# Tracing replacements in a minibinder against MT2299

The target is the uncharacterized protein MT2299 from Mycobacterium tuberculosis.

Target sequence: MPIATVCTWPAETEGGSTVVAADHASNYARKLGIQRDQLIQEWGWDEDTDDDIRAAIEEACGGELLDEDTDEVIDVVLLWWRDGDGDLVDTLMDAIGPLAEDGVIWVVTPKTGQPGHVLPAEIAEAAPTAGLMPTSSVNLGNWSASRLVQPKSRAGKR

Starting binder sequence: QQLAAALSPAARLALYRREAPEIVEEYRRKYGGEMNPEKFSKFATNYERKEERKEKQKELKKKKQQ

In silico complex, binder last:
Amino acid sequence: MPIATVCTWPAETEGGSTVVAADHASNYARKLGIQRDQLIQEWGWDEDTDDDIRAAIEEACGGELLDEDTDEVIDVVLLWWRDGDGDLVDTLMDAIGPLAEDGVIWVVTPKTGQPGHVLPAEIAEAAPTAGLMPTSSVNLGNWSASRLVQPKSRAGKR
Amino acid sequence: QQLAAALSPAARLALYRREAPEIVEEYRRKYGGEMNPEKFSKFATNYERKEERKEKQKELKKKKQQ
């Protein structure tokens, strides 16, 4: 018997002002527009990546981040990128391969003051050379995320 | 493995041809044609960082399973 009376769960959260701590996590996923059941591939993971951001994304899409070896059509590529990682344009061109036509690449870079920082403007300047259009950027703690998409065929109609 | 990132691009390419020819072959598959030492140098940096990070992530997964 689990007892002890104890633990029935009086509640870790009921104390005084009971606040669910998931607020921070839902903010990250919302800023990135993550939807349930999206397939999200992670590029550039290293020990400096932010586990809270990763966890928020996984919770929102309902699955684990896929590694680079995954053989799937990908809705979102999450690319962690730092100054010194190599050739950004070539990396972006590689990431387009598995990307769905309407998919998004989020390039996540350290902010000023962090090791390896890269300004969002640098990502926006590089994107067209890789055939991508920069659309927006958001702040995620000590990281910035820049949104890149593929140009669509112009339908020309409504 | 970080082969000699401080060398000139031409010296670096020569070193890779000797010590890690498989990376030179991957470059040739991707870009074709004549080798460009400057471009190869950036490619090799990318390749080695990817391999290093894969190894770190594999080790982290082992620890989490414990």

All structures and outcomes described here are computational predictions, and none has been checked by experiment.

## 1. Y31K, R49K, K54L and Q57L

With Y31K, R49K, K54L and Q57L, the binder ranks far below the starting sequence, which remains the working design. Originally, binder Y31 hydrogen-bonds to target D90, while binder R49 forms a salt bridge with target D85 and a hydrogen bond to the G84 backbone. Binder K54 grazes target D69, and binder Q57 rests against target W45. The variant has no reliable docking position. Losing the Y31 and R49 interactions is a plausible cause, but the four replacements cannot be separated.

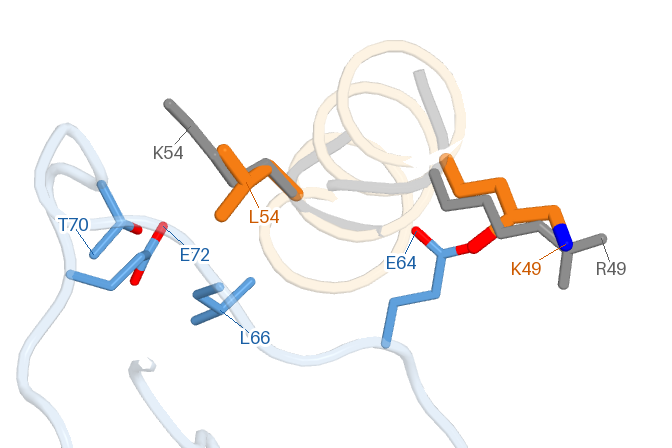
R49K and K54L near target E64, L66, T70 and E72, with the old binder overlaid on the new pose (old side chains gray, new ones orange, target residues blue). In every panel, a dashed line is a polar contact in that particular model; some don't hold up in repeat predictions, and the text doesn't count them.

## 2. L60I

L60I leaves the ranking essentially unchanged and is not kept. Both leucine and isoleucine lie against target W45, suggesting that either branched hydrocarbon suits its indole ring. Elsewhere, binder K50 switches its salt bridge from target E68 to D94, and binder K30 settles against target D90.

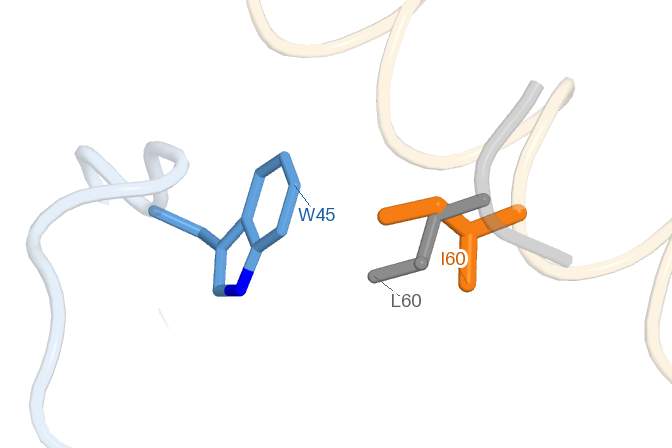
L60I beside target W45.

## 3. N46R and Q57K

The pair N46R and Q57K scores about level with the working design and is set aside. Arginine at binder position 46 keeps asparagine's hydrogen bond to target T91 and adds salt bridges to D90 and D94. Binder K57 still touches target W45 and pairs with E42 and D67, but also approaches the target's positive R54. That repulsion, along with the cost of stripping water from charged groups, may offset the new bridges.

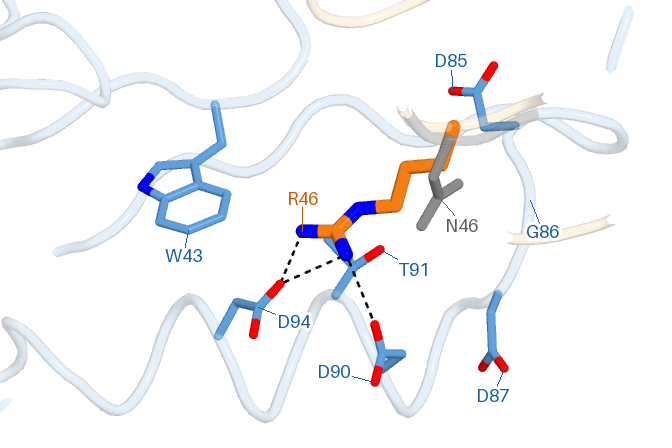
N46R among target residues including D90, T91 and D94.

## 4. R53W

The calculation strongly disfavors R53W, so the arginine stays. Binder R53 lies along target W45 and D46 and forms salt bridges with D46 and D85, despite the target's nearby R82. Tryptophan offers a broad surface but no charge, and this variant cannot be placed with confidence. The site appears to need a flexible, positive side chain that reaches both carboxylates.

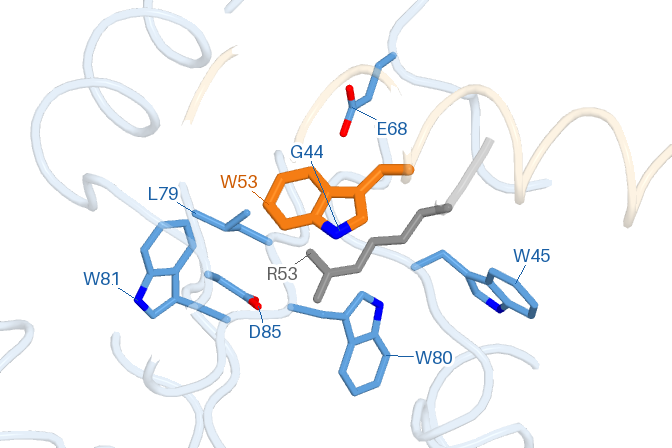
R53W with target residues including G44, W45, W81 and D85.

## 5. N36S, N46R, K50R and Q57K

Combining N36S, N46R, K50R and Q57K weakens the modelled interaction, and none is carried forward. In the working design, the binder's loop residue N36 has no lasting target contact, while its K50 pairs with target E68. N46R and Q57K were tolerated together in design 3, which points to the added replacements or to the combination. Arginines at 46 and 50, a helical turn apart, might crowd or repel each other, but the variant's placement is too uncertain to tell.

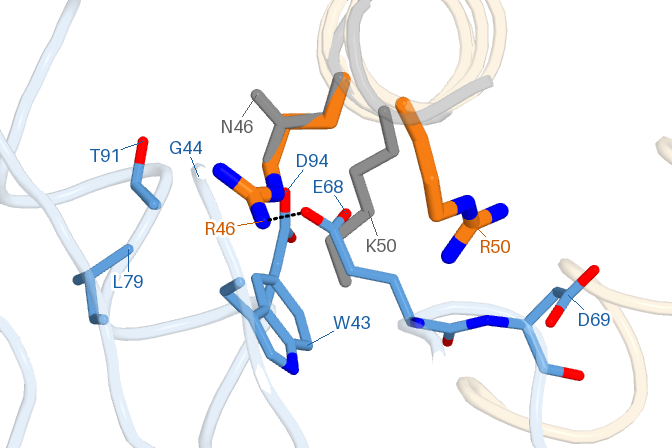
N46R and K50R near target W43, E68, T91 and D94, with the old binder overlaid on the new pose.

## 6. E22K, K50R, R53E and Q57K

The design carrying E22K, K50R, R53E and Q57K ranks much lower and is dropped. Binder E22 has no regular partner on the target, whereas R53E reverses the charge that engaged target D46 and D85. Repulsion between carboxylates is a likely explanation, although no dependable complex emerges and the other replacements may contribute.

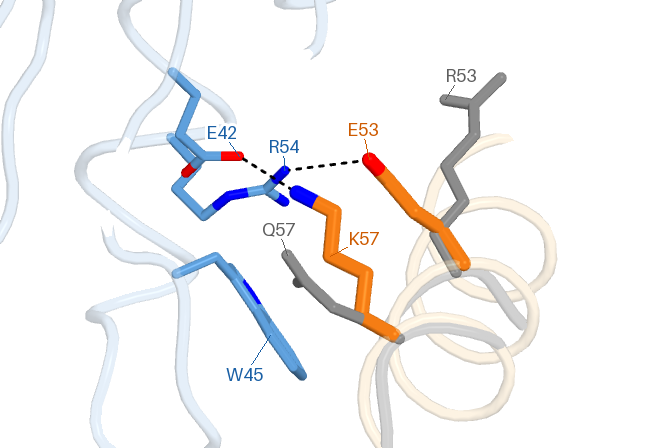
R53E and Q57K near target E42, W45 and R54, with the old binder overlaid on the new pose.

## 7. Q57M

Q57M alone scores above the starting sequence and gives a new working design. Glutamine and methionine both lean on target W45, so the partner stays the same while the chemistry changes. Methionine has similar reach but carries a thioether in place of a polar amide, which probably makes it a better companion for an aromatic ring.

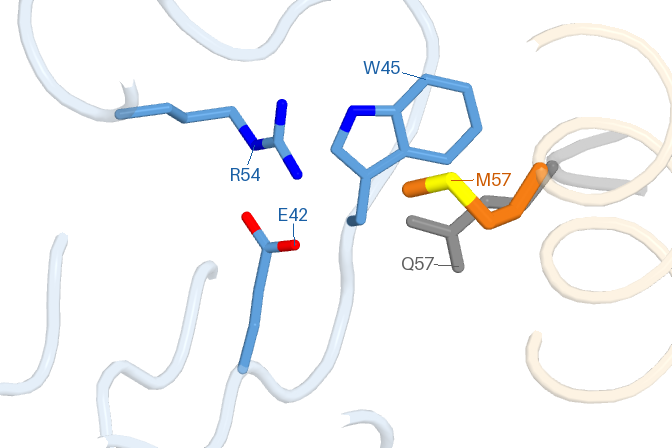
Q57M with target E42, W45 and R54.

## 8. K30N, T45H, R53Y and M57Y

Together, K30N, T45H, R53Y and M57Y make the modelled interaction much weaker, and the working design stands. The binder loses the charge that linked its K30 to target D94 and the one that linked its R53 to target D46 and D85. Rings also replace binder T45, which skimmed target G84 to G86, and binder M57, which met target W45. Without a trustworthy structure, the effects of lost charge and added bulk cannot be told apart.

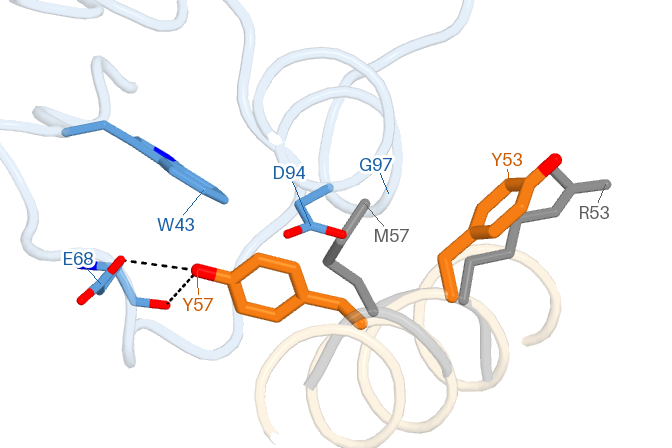
R53Y and M57Y near target W43, E68, D94 and G97, with the old binder overlaid on the new pose.

## 9. R53Y

By itself, R53Y ranks far below the working design and is discarded. Binder R53 had nestled against target G44, W45 and D46 while bridging D46 and D85; with tyrosine, the binder finds no convincing position. This replacement alone could therefore account for design 8. Tryptophan, glutamate and tyrosine all lack arginine's positive charge, supporting the inference that its salt bridges anchor the interface.

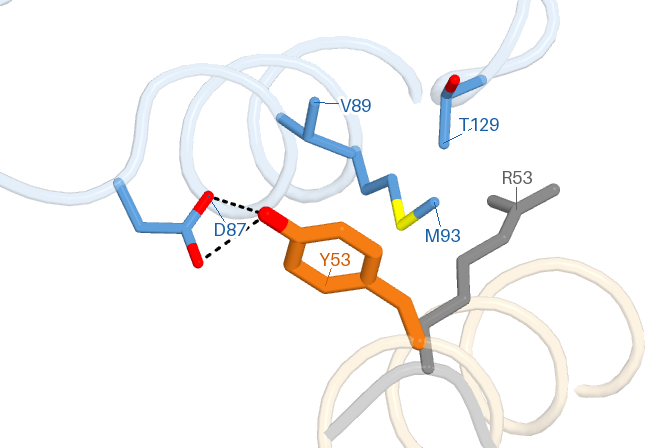
R53Y near target D87, V89, M93 and T129, with the old binder overlaid on the new pose.

## 10. N46T and K50R

The calculation favors N46T with K50R, and both join Q57M in the working design. Just before this change, binder N46 hydrogen-bonds to the backbone of target D85; threonine reaches the backbone of D87 as well. Binder R50 preserves lysine's salt bridge to target E68, adds one to D94 and lies against W43. Arginine's broad, flat guanidinium group suits such a mixture of acids and an aromatic ring.

Nearby, binder K39 gains a salt bridge to target D87, and binder T45 and K54 close in on target G86 and E68, respectively. The credit belongs to the pair, since neither replacement is tested alone. K50R also appeared in the lower-ranking designs 5 and 6, so a group's result need not describe each member.

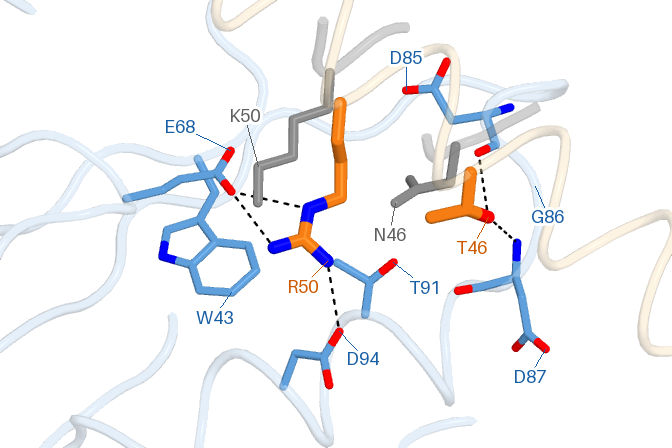
N46T and K50R with target residues including W43, E68, D85, D87 and D94.

## 11. R49H

R49H ranks about the same as the working design, which keeps its arginine. Histidine preserves the hydrogen bond to the target's G84 backbone and the contact with D85, but gives up the salt bridge. Some contacts made by binder K39, T45 and T46 also disappear. The even result suggests that charge matters less at position 49 than at 53.

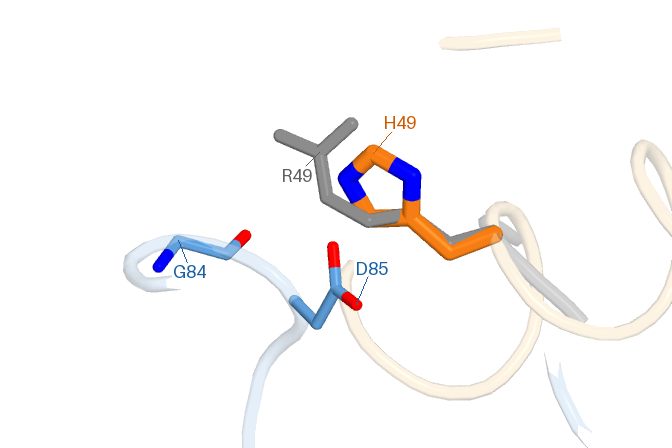
R49H beside target G84 and D85.

## 12. K30H

With K30H, the modelled interaction hardly changes, and the replacement is not adopted. Binder K30 forms salt bridges with target D90 and D94, whereas the shorter histidine only brushes them. These bridges seem dispensable here, perhaps because binder Y31 and R50 also engage those acids.

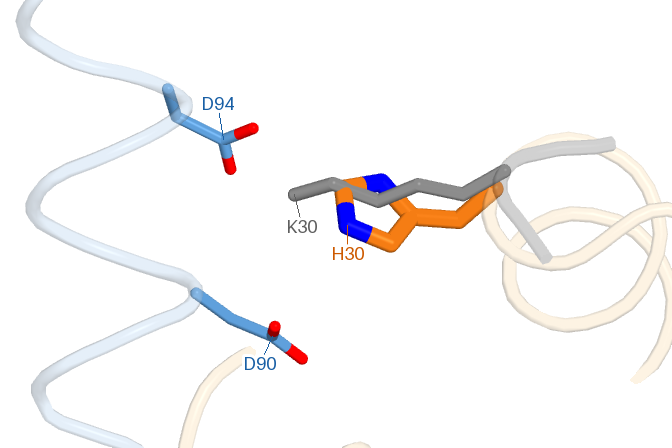
K30H beside target D90 and D94.

## 13. A5L, A6G, G33V and E51R

The set A5L, A6G, G33V and E51R ranks higher, and all four enter the working design. The first three sit in binder loops and the last in its third helix. None makes a persistent target contact before or after, so the contacts do not explain the gain. E51R does make the binder more positive, which might help near an acidic surface, but that is conjecture.

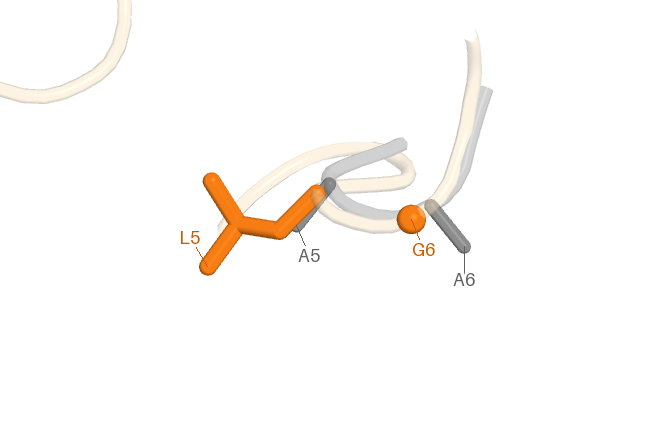
A5L and A6G, with no target residue close enough to draw.

## 14. K42H

K42H is neither clearly favored nor disfavored, so lysine remains. Binder K42 rests against target G86 and D87 without a salt bridge, and histidine retains the D87 contact. This position appears to supply modest surface contact that either side chain can provide.

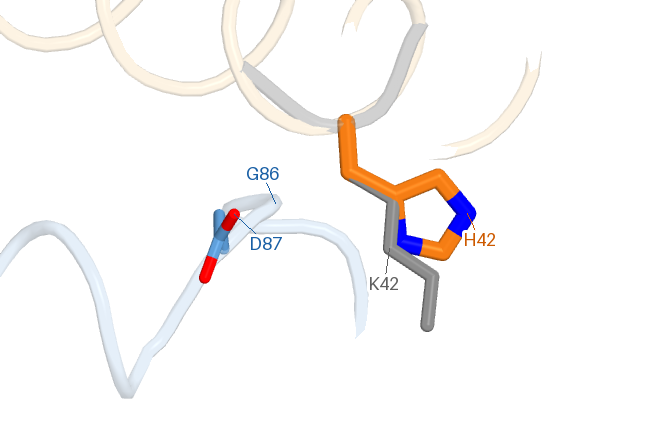
K42H beside target G86 and D87.

## 15. K39Q, T45R, T46R and L60A

With K39Q, T45R, T46R and L60A, the binder scores far below the working design, and none is retained. Glutamine removes the charge that paired with target D87, and alanine shortens the side chain that reached target W45. Long arginines replace the threonines that fitted against the target's D85 to D87 loop. The new placement is unreliable, so any of these could contribute; arginine at 46 was tolerated in the different setting of design 3.

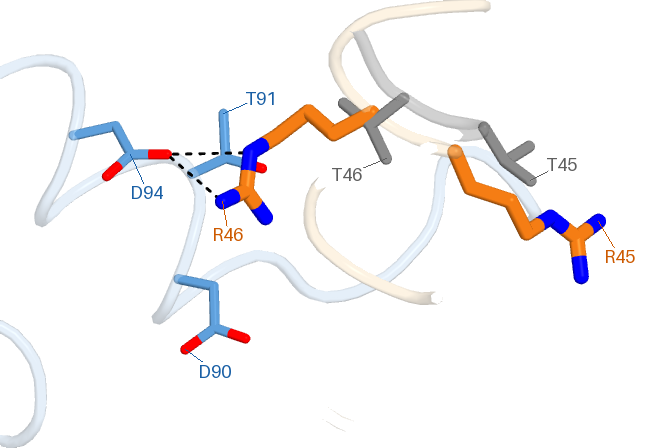
T45R and T46R near target D90, T91 and D94, with the old binder overlaid on the new pose.

## What the target wants from a binder

The best overall is design 13, which carries A5L, A6G, G33V, N46T, K50R, E51R and Q57M. It ranks far above the start and has a confidently predicted interface.

Final binder sequence: QQLALGLSPAARLALYRREAPEIVEEYRRKYGVEMNPEKFSKFATTYERRRERKEKMKELKKKKQQ

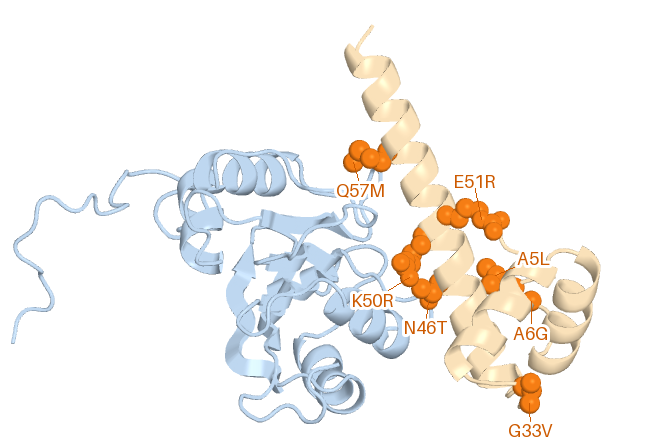
The final complex, with the target pale blue, the binder pale orange and side chains that differ from the start as orange spheres.

The predictions favor a positively charged helix laid across the target's acidic loops. The clearest preference is for arginine at binder position 53, bridging target D46 and D85. A compact hydrogen-bonding threonine at 46 is favored together with arginine at 50, which spans target W43, E68 and D94. Against target W45, the calculation prefers methionine to glutamine at binder position 57 and accepts leucine or isoleucine at 60. Binder Y31 against target D90 and binder K39 against target D87 look worth preserving, though neither was changed alone.

Binder positions 30, 42 and 49 each tolerate histidine, and extra salt bridges do not automatically raise the ranking. The predictions argue most firmly against aromatic residues at 53. On the weaker evidence of combined replacements, they also discourage an acid there, paired arginines at 45 and 46, and trimming position 60 to alanine.